# Reading the interface between a minibinder and ribosomal protein uS11

The surface this binder covers is a face of β-strands carrying both hydrophobic and polar side chains, bordered by lysines and arginines and extended by a basic C-terminal tail. It belongs to the small ribosomal subunit protein uS11 of Flavobacterium psychrophilum.

The target sequence is: MAKASTKKRKVIVESIGEAHISATFNNIIISLTNKKGEVVSWSSAGKMGFRGSKKNTPYAAQMAAEDCSKVAMEAGMKKVKVYVKGPGNGRESAIRSLHNAGIEVTEIIDVTPLPHNGCRPPKRRRV

The starting design, a helical minibinder of 91 residues, is: GLSPEDEEFLEEFEEEMEEAGEVVDEPTVARAETQMGAHLLRYAVENLSSEEAKEEAREIFEEIMRRMAEEEPLYREPVEEARRLARELLQ

The binder's first helix presents glutamates to the target's T24, N27, R51 and K55. A loop then runs along target P113 and L114, and the second helix crosses the strands from target Y83 to W42. All structures and binding outcomes here are computational estimates, and none has been measured. Each candidate is built from the best design so far, the incumbent, and compared with it. Mutations always refer to the binder.

1. R42→Q gives a candidate predicted to be on par with the incumbent. This position lies in the second helix, and neither arginine nor glutamine keeps a steady contact with the target. That probably explains why removing the charge matters so little. The starting design stays.

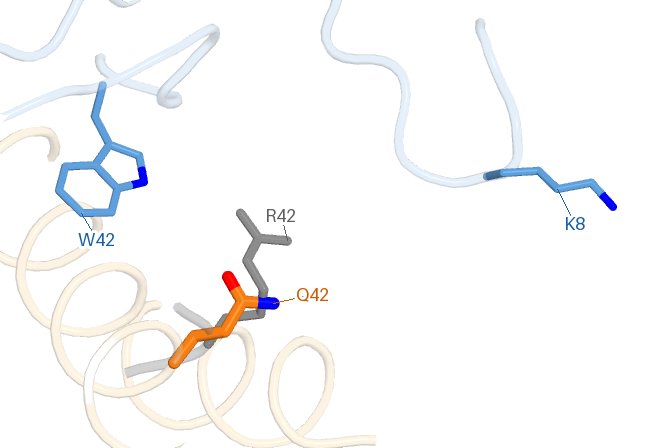
R42→Q is shown with the old side chain in gray, the new one in orange, and target K8 and W42 in blue. These views use one predicted model apiece and draw its polar contacts as dashes; the text counts only contacts that most of the models share.

2. E72→D is expected to leave complex formation about the same. The glutamate, in the loop after the third helix, rests against target L114, while the shorter aspartate has no lasting partner. That contact appears dispensable, and the mutation is not kept.

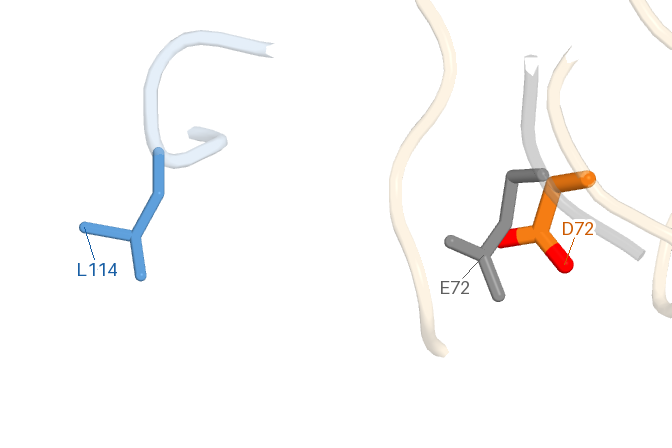
E72→D is shown with target L114.

3. After V23→S, predicted binding is essentially unchanged. The loop valine lies against target L114 and shares a backbone hydrogen bond with it, whereas serine only grazes target P113. New salt bridges, from binder E12 to target R51 and binder D25 to target R124, may offset the loss. The incumbent keeps its valine.

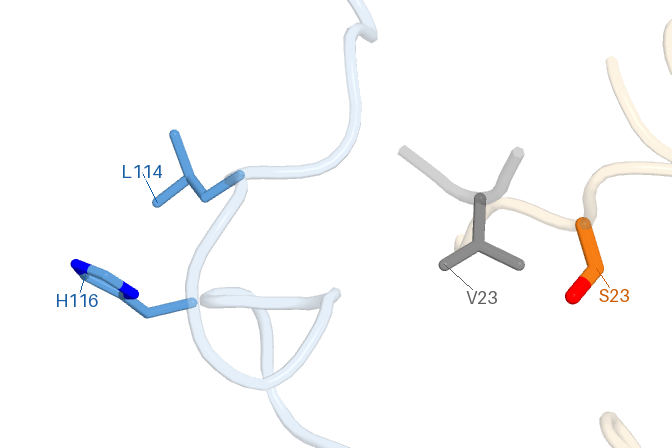
V23→S is shown with target L114 and H116.

4. Modelling suggests that T28→E enhances recognition of the target. Both residues sit against target Y83 from the start of the second helix, and elsewhere binder H39 loses touch with target W42, so the contacts do not explain the gain. An extra negative charge may simply suit this basic target. This candidate becomes the incumbent.

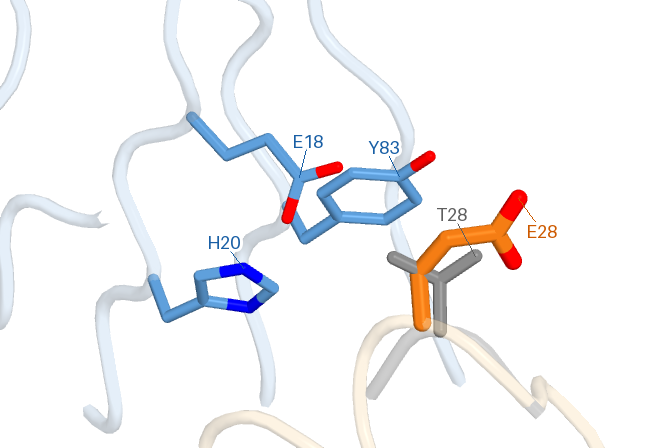
T28→E is shown with target E18, H20 and Y83.

5. E15→F + E22→W + V29→R yields a poorer predicted binder than the incumbent. In the first helix, position 15 trades a salt bridge with target K55 for contact with target T24 and R120. In the loop, position 22 gives up a backbone hydrogen bond to target K85 and engages target H116. The arginine in the second helix keeps valine's partners, target Y83 and V111. The binder shifts, and its E16 and E19 lose hydrogen bonds to target S44 and T24. Losing two acids while adding a base may be costly here, but no single mutation can be blamed. None is kept.

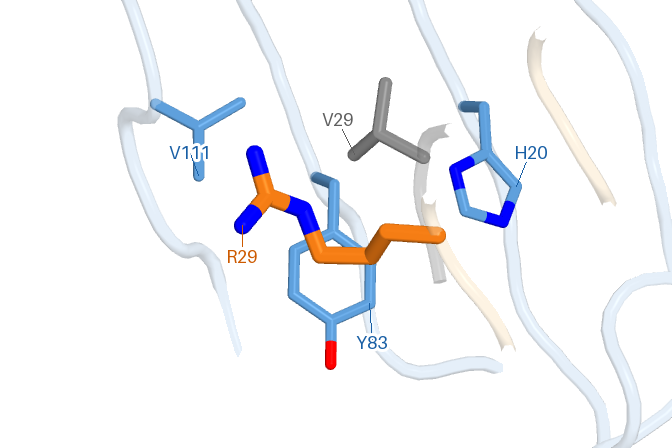
V29→R is shown with target H20, Y83 and V111.

6. E19→D is predicted to disfavor complex formation. Aspartate at this first-helix position still touches and hydrogen-bonds to target T24, and the backbone bond to target K85 survives. However, the binder moves, breaking the links from its E8, E15 and E16 to target R51, K55 and S44. A plausible reading is that the shorter side chain reaches its partner only at its neighbors' expense. The incumbent stands.

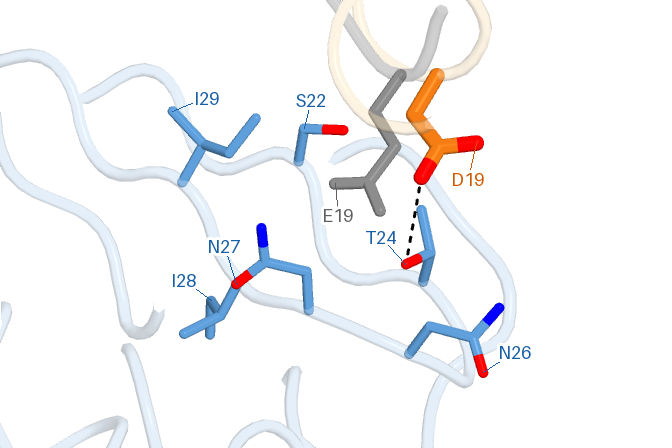
E19→D is shown with target S22, T24, N27 and I29.

7. After A32→L + H39→D + R84→N, computed binding is far weaker. In the incumbent, A32 and H39 of the second helix meet target H20 and V39, while R84 of the fourth helix lies near the like-charged target R9. The candidate cannot be placed reliably on the target, so its contacts are unknown. Leucine may crowd a small space, or aspartate may fit poorly beside a hydrophobic residue, but neither is tested alone. All three are dropped.

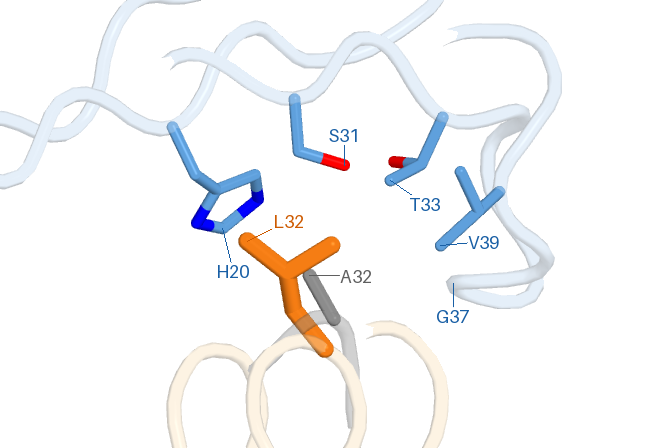
A32→L is shown with target H20, S31, T33, G37 and V39.

8. The model indicates that E22→Y hinders recognition of the target. The loop keeps its backbone hydrogen bond to target K85, but the first helix changes partners. Binder E14, E15 and E18 pair with basic residues in the target's tail, while links from binder E8, E15 and E16 to target R51, K55 and S44 disappear. Candidate 5 also fares worse with an aromatic residue here, which hints that glutamate helps keep the binder seated. It is retained.

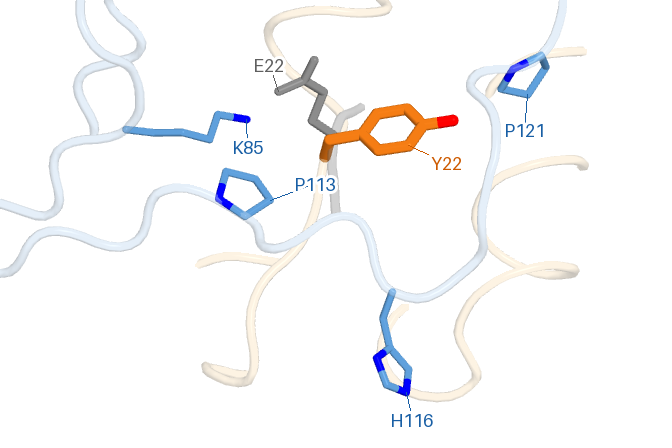
E22→Y is shown with target K85, P113, H116 and P121.

9. A20→M + H39→F + Y43→E is predicted to make a far poorer binder than the incumbent. The local changes look harmless. Methionine in the first helix forms a backbone hydrogen bond to target K85, which alanine only brushes. In the second helix, phenylalanine reaches target W42 as well as V39, and glutamate keeps tyrosine's partners, target W42 and K47. Yet the binder is displaced and loses salt bridges to target R51 and K55. Replacing an aromatic ring with a charge beside the target's tryptophan may contribute, though the three effects cannot be separated. The candidate is set aside.

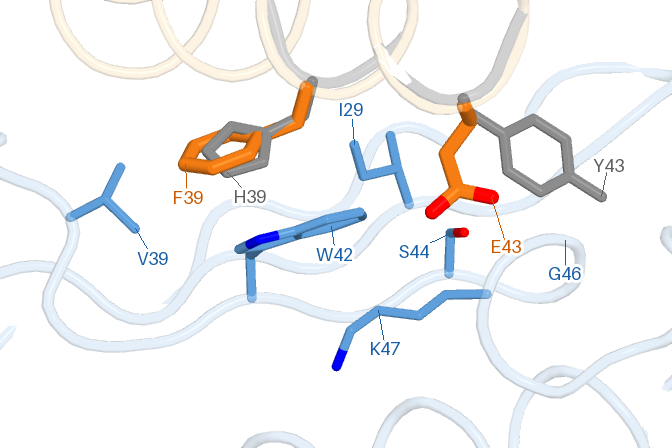
Y43→E and H39→F are shown with target V39, W42 and K47, with the old binder laid onto the new pose.

10. E12→D + E33→D + E71→R is expected to favor complex formation slightly. The shortened acids keep their salt bridges, position 12 in the first helix with target K55 and position 33 in the second with target K85. Position 71, in the third helix, has no steady contact before or after. Binder A20 gains a backbone hydrogen bond to target K85, perhaps reflecting a closer fit. The credit cannot be divided, and all three pass into the new incumbent.

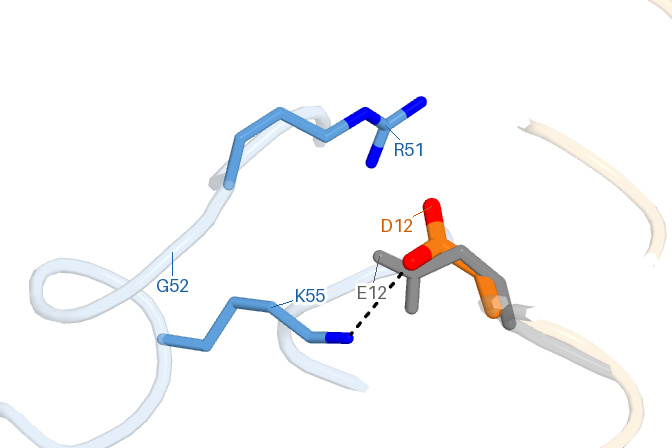
E12→D is shown with target R51, G52 and K55.

11. After D25→S + E28→T + T34→S, modelled binding is about the same. Serine at loop position 25 picks up contact with target L114. In the second helix, position 28 stays against target Y83 and position 34 remains without a partner. Reversing the mutation of candidate 4 has no evident cost in this company, so either the other changes compensate or its benefit depends on context. The incumbent, with E28, remains.

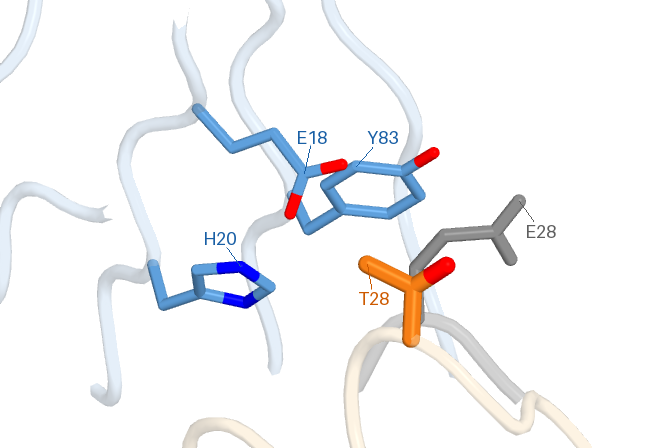
E28→T is shown with target E18, H20 and Y83.

12. Modelling suggests that E19→M slightly enhances recognition of the target. Glutamate hydrogen-bonds to target T24 and lies against target T24, N27 and I29. Methionine gives up that bond but keeps those neighbors and the backbone bond to target K85, and it also reaches target S22, A23 and I28. Together with the aspartate result, this suggests that the site rewards reach and close packing more than charge. Elsewhere, binder R71 settles against target H116 and binder E8 loses its salt bridge with target R51. This candidate becomes the incumbent.

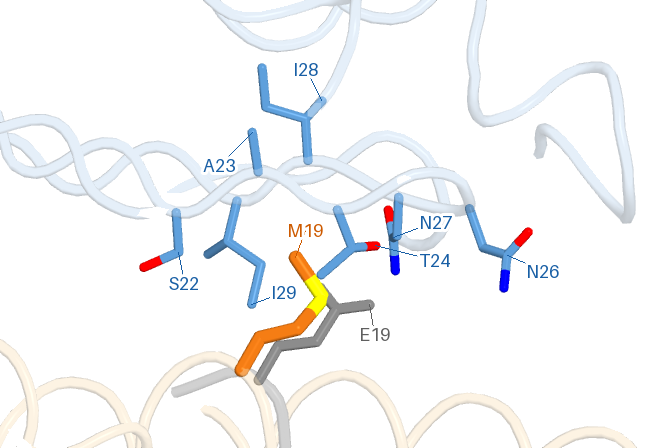
E19→M is shown with target S22, A23, T24, N27, I28 and I29.

13. R71→H gives a predicted match for the incumbent. Arginine now lies against target H116 and hydrogen-bonds to its backbone. Histidine does both and also touches target L114. Either hydrogen-bond donor seems adequate, and arginine stays.

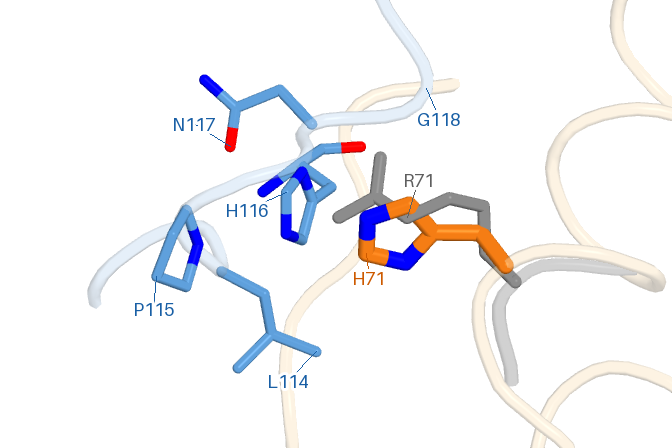
R71→H is shown with target L114, P115 and H116.

14. E26→N is computed to leave complex formation largely unaffected. The loop glutamate rests on target Y83 and V111, which asparagine only skims, and binder V29 also loses contact with target V111. This edge of the interface apparently tolerates looser packing. The mutation is not carried forward.

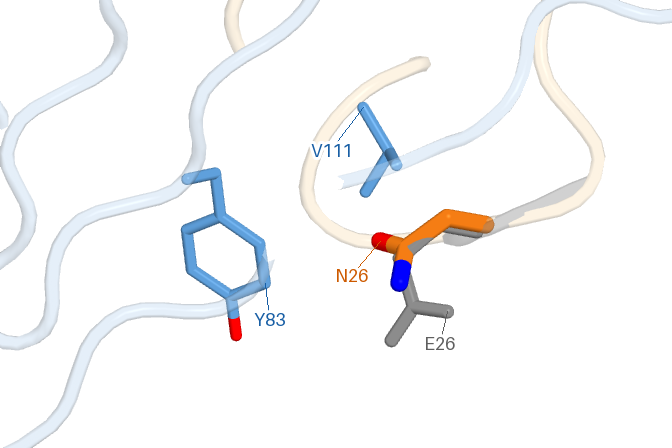
E26→N is shown with target Y83 and V111.

15. After V23→K, predicted binding is far weaker. Valine pairs with target L114 through both packing and a backbone hydrogen bond, while the lysine candidate has no trustworthy bound arrangement to inspect. Since serine is tolerated in candidate 3, losing valine is unlikely to be the whole cause. A long, positive side chain near the target's basic tail is the more plausible problem. The incumbent is unchanged.

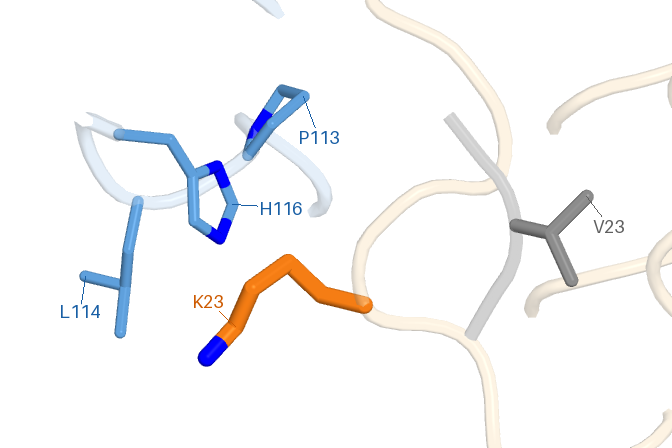
V23→K is shown with target P113, L114 and H116, with the old binder laid onto the new pose.

16. The model indicates that L40→W greatly hinders recognition of the target. Leucine in the second helix meets target W42, and tryptophan extends to target I29 and S44 as well. Across the interface, however, binder E22 loses contact with target P113, and binder V24 and V29 with target V111. The larger ring may act as a wedge, gaining local contact while spoiling the wider fit. Leucine is kept.

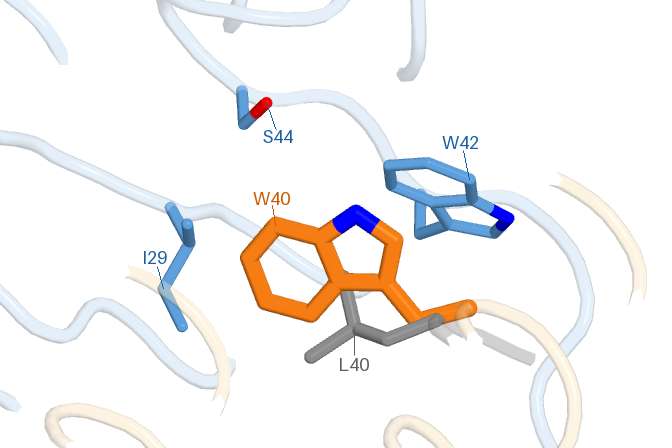
L40→W is shown with target I29, W42 and S44.

The best design overall is candidate 12, which carries E12→D + E19→M + T28→E + E33→D + E71→R and is predicted to bind far better than the start.

Its sequence is: GLSPEDEEFLEDFEEEMEMAGEVVDEPEVARADTQMGAHLLRYAVENLSSEEAKEEAREIFEEIMRRMAEREPLYREPVEEARRLARELLQ

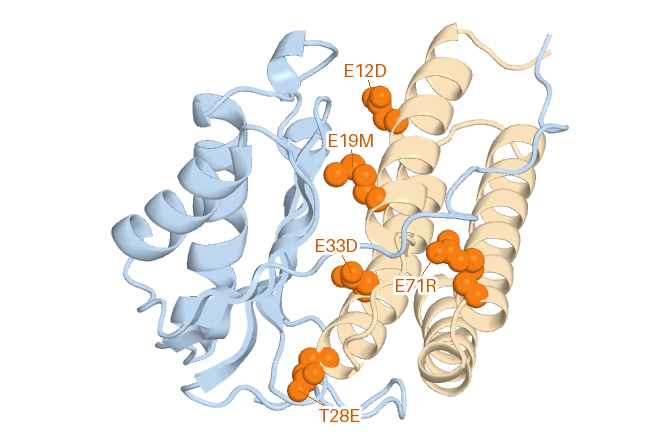
The final complex is shown with the target in pale blue, the binder in pale orange, and the side chains that differ from the start as orange spheres.

For this target, the predictions favor a closely fitted, largely hydrophobic center flanked by acids. Binder D12 pairs with target R51 and K55, binder E15 with target K55, and binder D33 with target K85, while binder E16 hydrogen-bonds to target N27 and S44. Position 19 does best with a long, flexible, nonpolar side chain spread over the target between S22 and I29. Binder M36, L40 and Y43 supply hydrophobic and aromatic surface around target W42, the small A32 meets target H20, and binder E28 and V29 cover target Y83. In the binder's loop, the favored design keeps glutamate at 22 and valine at 23, although serine is tolerated at 23. Binder positions 26, 42, 71 and 72 appear more forgiving.

The predictions argue against shortening the acid at binder position 19, placing an aromatic ring at 22, putting lysine at 23 or enlarging 40 to tryptophan. They also suggest caution with bulk at 32 and acids at 39 or 43, though those are seen only in combination. Above all, they favor side chains that leave the rest of the binder seated, since added contact at one position can come with greater losses elsewhere.